Mutations in a minibinder against a DUF2508 domain-containing protein

The target is a DUF2508 domain-containing protein, and the sequence used here may be a single domain of it. The site is a mostly helical surface that mixes aromatic and aliphatic side chains with charged ones.

Target sequence: MLIWRKKRSLRDGKKRELAKLEAELVYVDVQKAKQEWERAMRQFEDALGEDEIDYAIYVLEAAERKYQIHLKRAKRLNGMDVATTDRELSV

Starting minibinder, 66 residues: MKEFLRSLIKKGLSLEEIVKTIVEKASNREEAMAMIMVLKEILREQGVDGPEIQREIYRILKKYLQ

Structure prediction before any mutation:
């Protein structure tokens, strides 16, 4: 009985392993975008003078949009164990 | 959080008062910035959007994060 489940589990295991890999790749993209966003936040906090603040705001807006794009990808991967919202973005 | 921010707008708080409230309520800078992202989405839903509003939000934020 269990041996038959193992053979079918090998097929399902391969499909599940591919889905796990895809989720891990999306998580890497999310974490990278989050790190870029955090770096942009620090650059914004350290900015002095109007020109540096203006530049930092543009960089920060771009990083936020990139982060939102990857969060959307993560949400689209739906439900497999990854309804994770380490930060509460309700959009 | 989204309903909380909507209530602040509905009360007629200025943009500066709303951003100040976000900074006071947030536990850290990452949370404050996440709340700012939600605020921008709410304002966009209400037809308040544009580069000047975005920039003003961050200039106000700069005052309260330092």
């Amino acid at each position: 009985m269990l041996i038959w489940r193992k053979k079918r589990s090998l097929r399902d295991g391969k499909k599940r392993e591919l889905a796990k890999l895809e989720a891990e790749l999306v998580y890497v993209d999310v974490q990278k975008a989050k790190q870029e966003w955090e770096r942009a936040m620090r650059q914004f906090e350290d900015a002095l003078g109007e020109d540096e603040i203006d530049y930092a705001i543009y960089v920060l807006e771009a990083a936020e949009r990139k982060y939102q794009i990857h969060l959307k990808r993560a949400k689209r991967l739906n439900g497999m164990d990854v309804a994770t919202t380490d930060r509460e973005l309700s959009v | 959080m989204k309903e909380f921010l909507r209530s602040l707008i509905k009360k007629g708080l200025s943009l500066e008062e709303i951003v100040k409230t976000i900074v006071e309520k947030a536990s850290n800078r990452e949370e404050a910035m996440a709340m700012i992202m939600v605020l921008k989405e709410i304002l966009r839903e209400q037809g308040v959007d544009g580069p000047e509003i975005q920039r003003e939000i961050y200039r106000i934020l700069k005052k309260y994060l330092q």

All structures and binding effects described here are computed predictions, and none has been measured. Each mutant is built from and compared with the parent sequence, meaning the best design up to that point. Mutations always refer to the binder.

Q: What does E30Q, in helix 3, do to predicted binding?

A: It leaves predicted binding about the same, and the parent sequence stays. Glutamine removes a negative charge while keeping a similar shape. Neither design can be placed reliably on the target, so there are no contacts to compare.

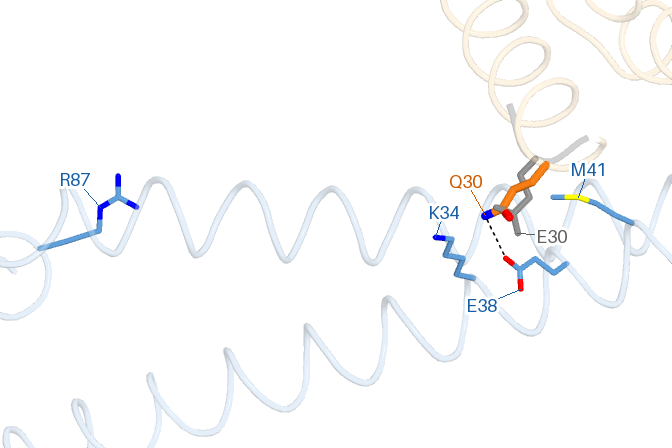
E30Q is shown with the old side chain in gray, the new one in orange and target residues K34, E38, M41 and R87 in blue. Here and below, any dashes link polar atoms that lie close in one sampled model; the text goes by what most predictions agree on, which may be fewer bonds.

Q: How does a mutant with E16D and K25R in helix 2 and R29K in helix 3 fare?

A: Its expected affinity is essentially unchanged, and it is not kept. Each swap preserves the charge, and the binder's position on the target remains uncertain.

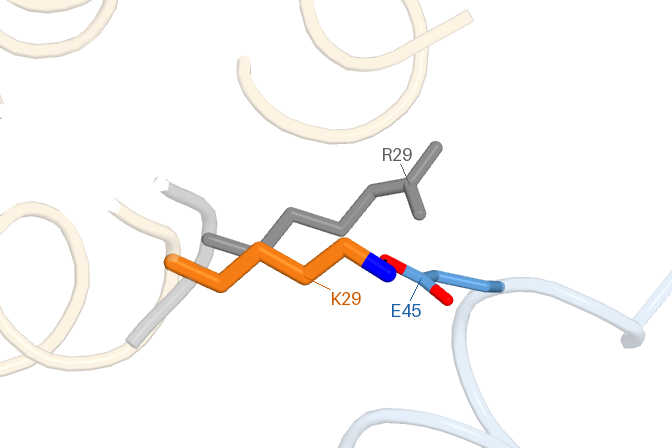
R29K is shown with target residue E45.

Q: What follows from M33V and M37Y in helix 3, together with K62E in helix 4?

A: The combination is predicted to impair binding and is dropped. It replaces flexible methionines with a branched side chain and an aromatic one, and it reverses a charge. Without a dependable model of either complex, contacts cannot explain the decline.

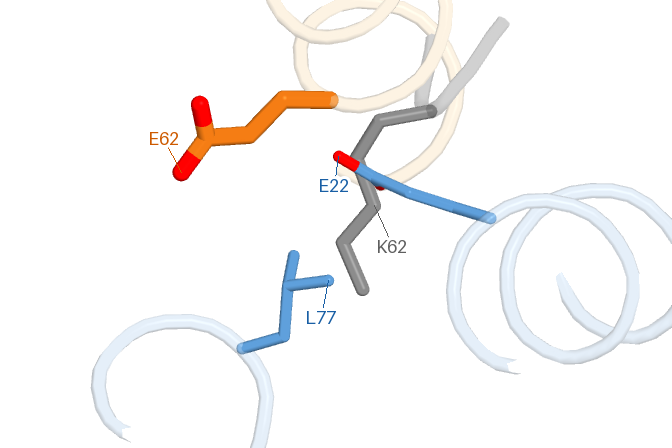
K62E is shown with target residues E22 and L77, with the old binder overlaid on the new pose.

Q: What is the effect of Q54S, in helix 4?

A: This mutant is expected to be a stronger binder and becomes the parent sequence. The binder now has a well-defined position, in which its S54 hydrogen-bonds to target E61. A short polar side chain may let helix 4 settle against the target, although the glutamine has no reliable contacts for comparison.

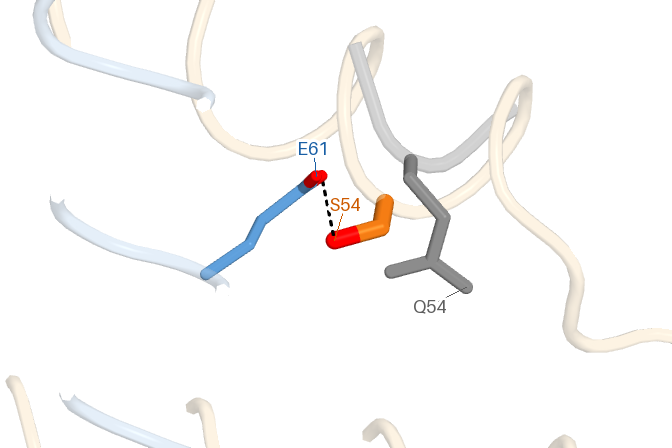
Q54S is shown with target residue E61.

Q: What happens with R29N in helix 3 plus P51R and Y58W in helix 4?

A: Predicted binding is much weaker, and the mutant is discarded. In the parent sequence, binder R29 lies against target M41 and R42 and forms a salt bridge with E45, while binder P51 only grazes target E61. Binder Y58 rests on target F44, I57 and L60 and hydrogen-bonds to E64. The mutant no longer has a clear placement. Tryptophan may be too bulky for that patch, but any of the mutations could be responsible.

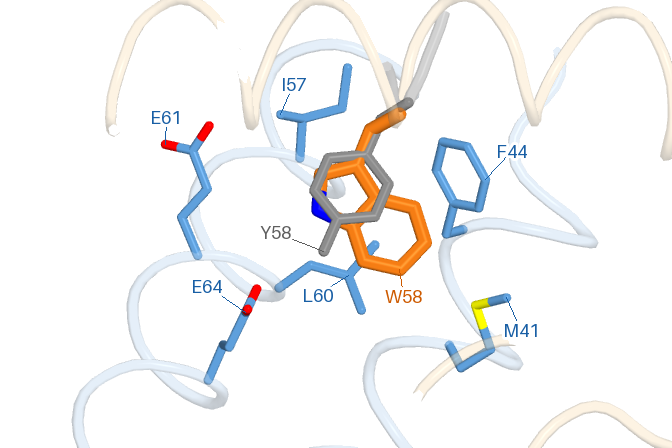
Y58W is shown with target residues M41, F44, I57, L60, E61 and E64.

Q: How do R29W and K40N, both in helix 3, affect the design?

A: They are expected to reduce affinity and are not kept. Binder W29 contacts target F44 and E45 but cannot form the arginine's salt bridge with E45. At binder position 40, a salt bridge with target E64 becomes a hydrogen bond. Binder E30 also loses its salt bridge with target K34. The lost charge pairing plausibly outweighs new contacts, such as that of binder M33 with target L60.

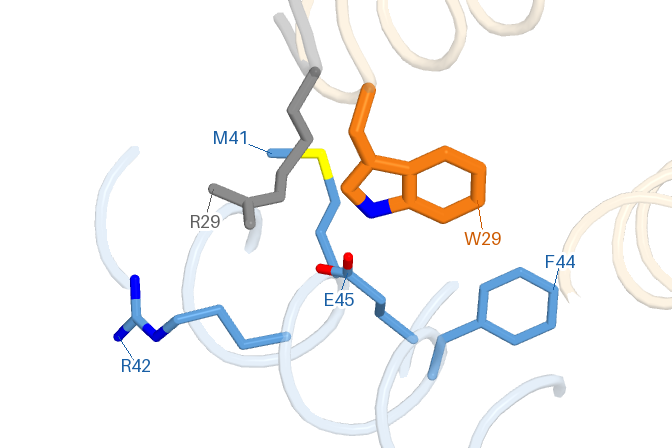
R29W is shown with target residues M41, R42, F44 and E45.

Q: What does M33R do in helix 3?

A: It is predicted to weaken binding, so methionine stays. Binder M33 lies against target W37 and M41, whereas arginine keeps only M41. Nearby, binder R29 loses contact with target M41 and R42. A likely reading is that position 33 needs to cover the target's W37 ring, which the charged arginine fails to do.

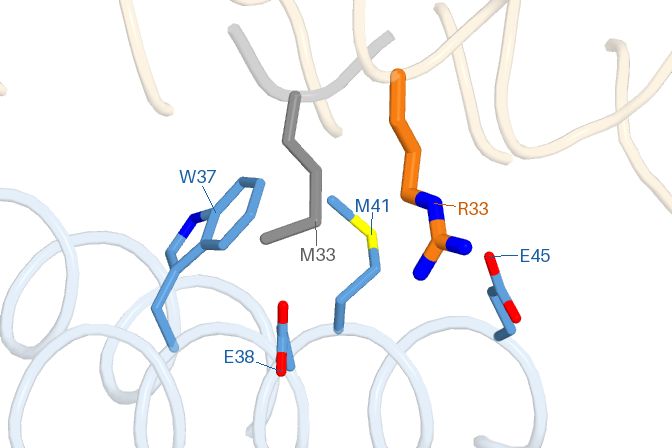
M33R is shown with target residues W37, E38, M41 and E45.

Q: What comes of pairing L15P in helix 2 with A34F in helix 3?

A: The pair is expected to enhance affinity greatly, and both mutations enter the parent sequence. Where alanine only brushes target W37, binder F34 nestles against target W37, Y67, R87 and V91. The binder shifts, bringing its M33 onto target L60 and its E41 into a salt bridge with target K72. Position 15 has no lasting target contact before or after. Added aromatic packing is thus the likelier cause, although this mutant does not separate the two mutations.

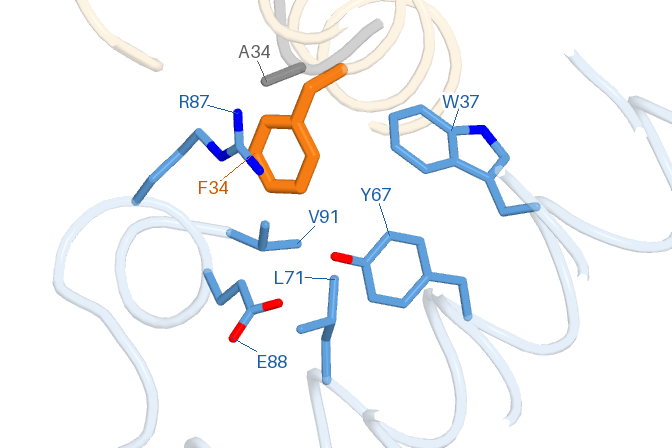
A34F is shown with target residues W37, Y67, L71, R87, E88 and V91.

Q: How does the helix 3 combination M33Y, F34E and V38I compare?

A: Predicted binding is about the same, and the parent sequence stands. Binder Y33 keeps the methionine's contacts, adds target F44 and hydrogen-bonds to target E45. Of the phenylalanine's partners, binder E34 retains only target W37. Binder I38 makes no persistent contact, and the salt bridge from binder E41 to target K72 disappears. Gains at position 33 may offset these losses.

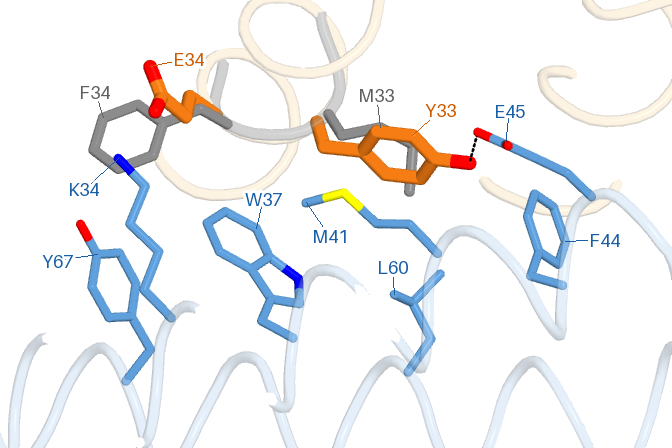
M33Y and F34E are shown with target residues K34, W37, M41, F44, E45, L60 and Y67.

Q: What is the effect of M37K, in helix 3?

A: The mutant is expected to be a far weaker binder and is dropped. Binder M37 fits against target E64, Y67 and Q68, but lysine finds no stable partner, even with an acid in that patch. The binder shifts, and its M33 leaves target L60. The position appears to need nonpolar packing, perhaps because burying a charge there is costly.

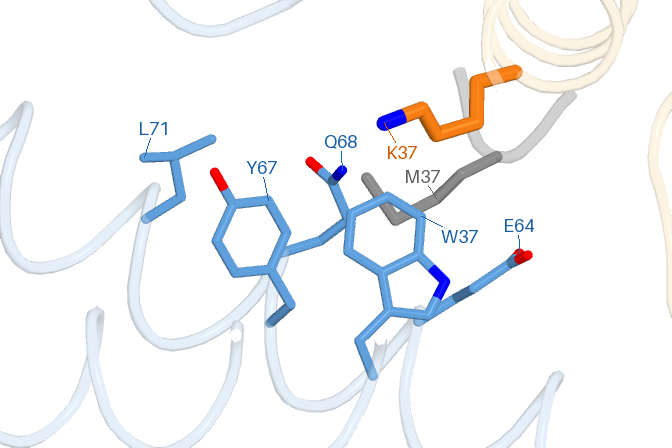
M37K is shown with target residues W37, E64, Y67, Q68 and L71.

Q: What happens when M33H in helix 3 joins I57L and Y58L in helix 4?

A: Together they are predicted to improve binding, and all three are carried forward. Binder H33 keeps target W37 and M41, exchanges L60 for F44 and hydrogen-bonds to E45. Binder L58 still covers target F44, I57 and L60, though it gives up the tyrosine's hydrogen bond to target E64. Binder position 57 has no regular target contact in either form. Histidine may suit the border between nonpolar and acidic surface, and leucine the hydrophobic patch, but their contributions cannot be separated.

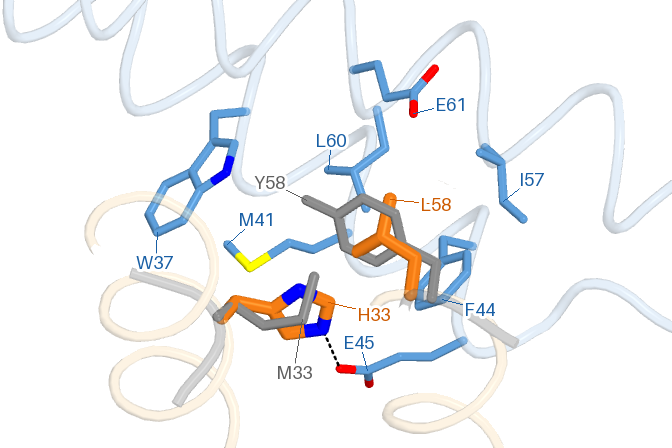
Y58L and M33H are shown with target residues W37, M41, F44, E45, I57, L60 and E61.

Q: How does a mutant with E41D in helix 3 and K62V in helix 4 fare?

A: Its predicted binding is weaker, and it is set aside. Binder E41 forms salt bridges with target R65 and K72, while the shorter aspartate reaches only K72. Binder K62 hydrogen-bonds to the target backbone at F44, E45 and A47 and lies against F44 and I53. Valine has no amino group for those bonds and keeps only the packing with F44. Either shortened side chain could account for the result.

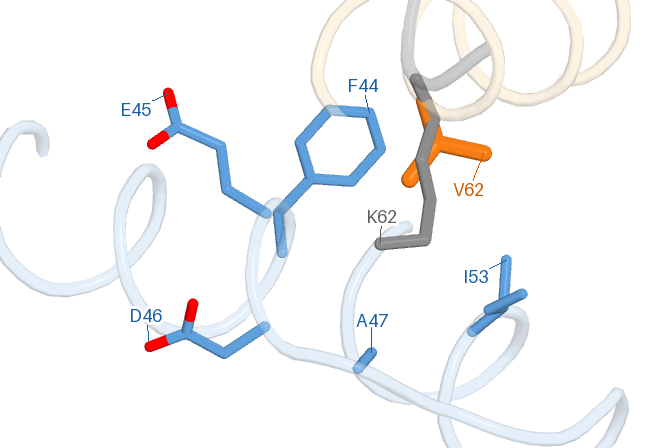
K62V is shown with target residues F44, E45, D46, A47 and I53.

Q: What does R29K, in helix 3, do on its own?

A: It is expected to leave affinity roughly unchanged, and arginine stays. Lysine still touches target E45, but without the arginine's salt bridge. That bridge may matter little here, or new contacts, such as binder L61 with target F44, may compensate.

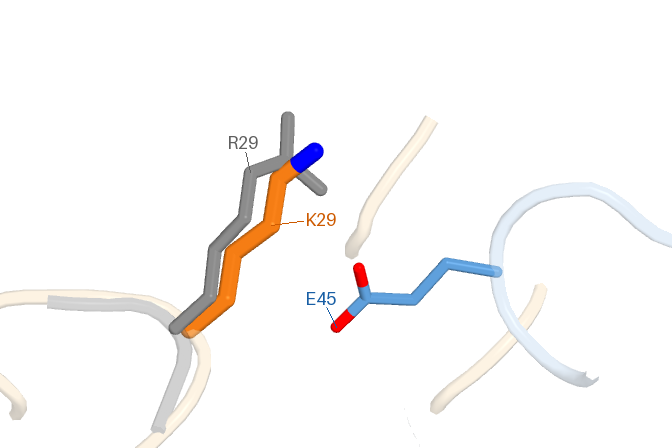
R29K is shown with target residue E45.

Q: What follows from K20R, in helix 2?

A: Predicted binding is much the same, so the mutation is not adopted. Neither side chain engages the target consistently, and the charge is preserved. Elsewhere, binder E30 trades a salt bridge with target K34 for contact with target M41, with no evident net effect.

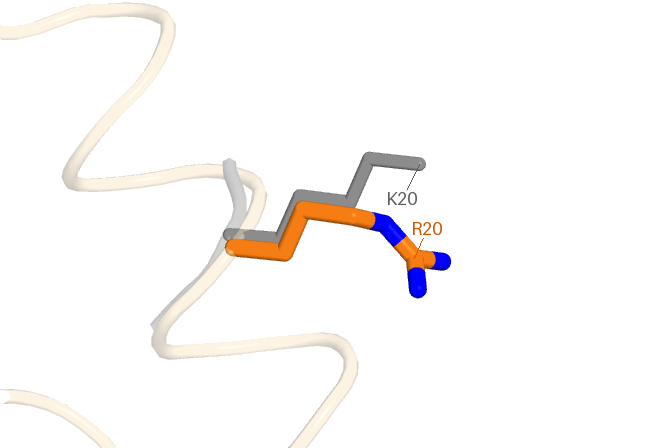
K20R is shown with no target residue near enough to be drawn.

Q: How does I36V, in helix 3, affect the design?

A: It is predicted to strengthen binding and joins the parent sequence. The contacts do not explain why. Neither side chain has a lasting contact with the target, and elsewhere binder L58 loses target I57 while binder L65 loses target E45.

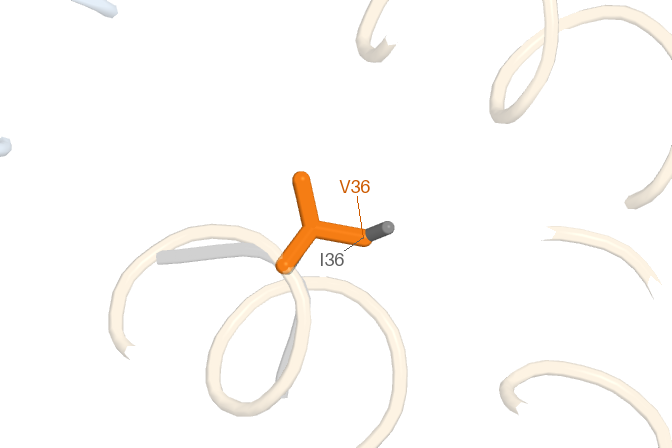
I36V is shown with no target residue near enough to be drawn.

Q: What does F34E, in helix 3, do on its own?

A: It is expected to reduce affinity, so phenylalanine stays. Binder F34 sits against target W37, Y67 and L71, whereas glutamate keeps only W37. Binder E30 and H33 also lose contact with target W37. This largely nonpolar patch seems to prefer a ring to a carboxylate. The earlier neutral result with F34E may reflect compensation by M33Y or V38I, though the parent sequence differs.

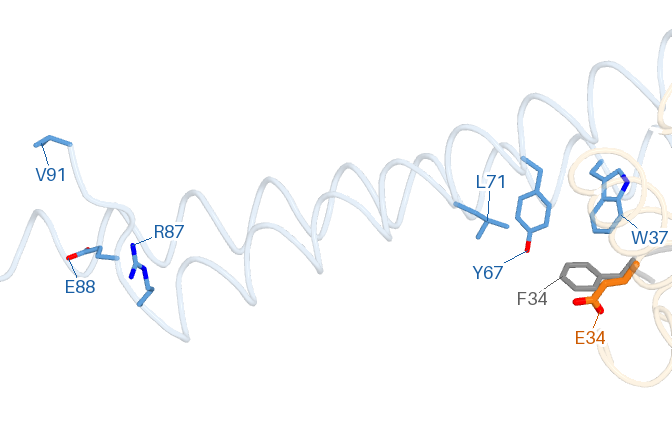
F34E is shown with target residues W37, Y67, L71, R87, E88 and V91.

Q: What is the effect of E30A, in helix 3?

A: The mutant is expected to be a weaker binder and is not kept. Binder E30 lies along target W37 and M41, close to the like charge of target E38. Alanine removes that repulsion but hardly reaches W37 and M41, suggesting that the packing is worth more than the repulsion costs.

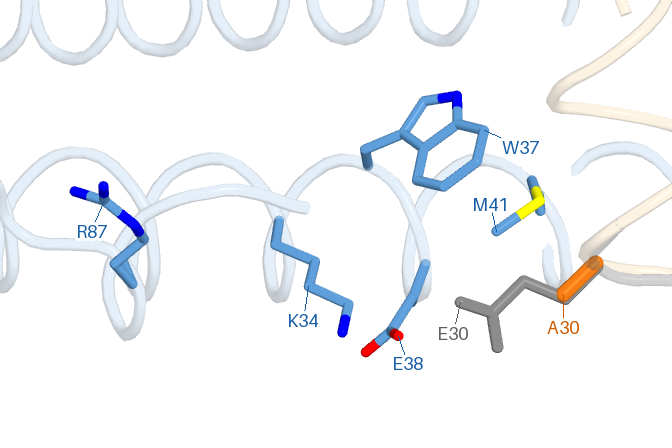
E30A is shown with target residues K34, W37, E38, M41 and R87.

Q: What happens with E30K at the same position?

A: It is predicted to impair binding, and glutamate stays. Lysine keeps the contacts with target W37 and M41 and adds a salt bridge with target E38, so the local contacts do not explain the result. Farther along the helix, binder E41 and R44 lose their salt bridge and packing, respectively, with target R65, which may outweigh the local gain.

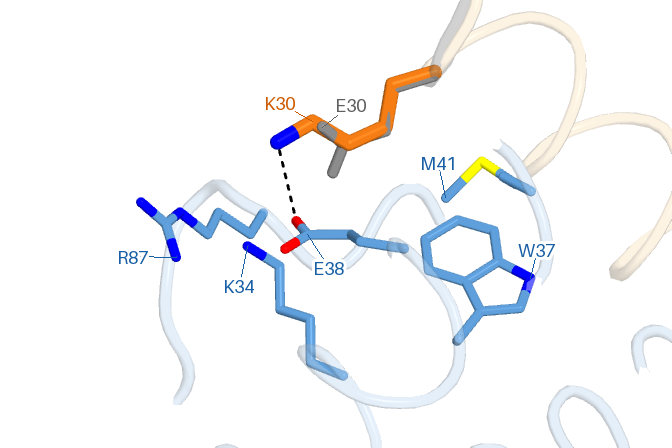
E30K is shown with target residues K34, W37, E38, M41 and R87.

The best design overall is the I36V mutant, which carries L15P, M33H, A34F, I36V, Q54S, I57L and Y58L. It is expected to be a much stronger binder than the starting design, and its interface is modelled with confidence.

Final sequence: MKEFLRSLIKKGLSPEEIVKTIVEKASNREEAHFMVMVLKEILREQGVDGPEISRELLRILKKYLQ

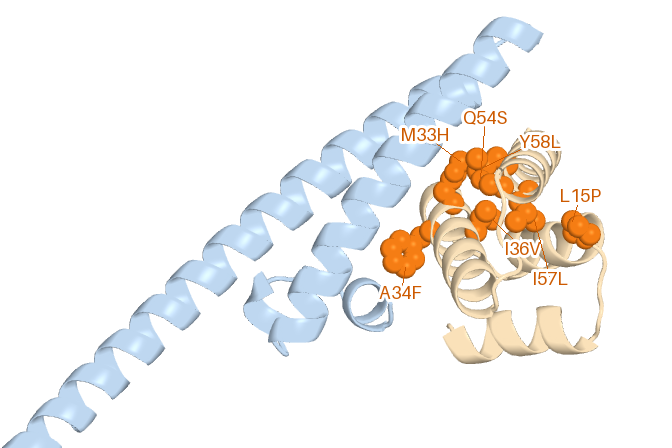
The final complex is shown with the target in pale blue, the binder in pale orange and the side chains that differ from the start as orange spheres.

The predictions favor a binder that covers the target's nonpolar surface with helices 3 and 4. On helix 3, they favor phenylalanine at position 34 against target W37, Y67 and L71, and methionine at 37 against target E64, Y67 and Q68. Binder position 33 appears to need a side chain that covers target W37 and M41, as histidine does while also hydrogen-bonding to target E45. On helix 4, a small polar serine at 54 suits target E61, and leucine at 58 fits target F44 and L60, although its benefit is seen only alongside other mutations.

Around this core, the favored design keeps long charged side chains. Binder K40 pairs with target E64, binder E41 with target R65 and K72, and binder K62 with the target backbone around F44 to A47. Binder R55 and R59, which are never varied, meet the target's acidic E50 and D54 patch. At binder position 29, arginine and lysine serve about equally.

The predictions argue against lysine at binder position 37, arginine at 33, a lone change to glutamate at 34, and combinations that shorten the charged side chains at 40, 41 or 62. They also prefer glutamate to alanine or lysine at 30, so a nearby like charge is not reason enough to replace a residue that packs well.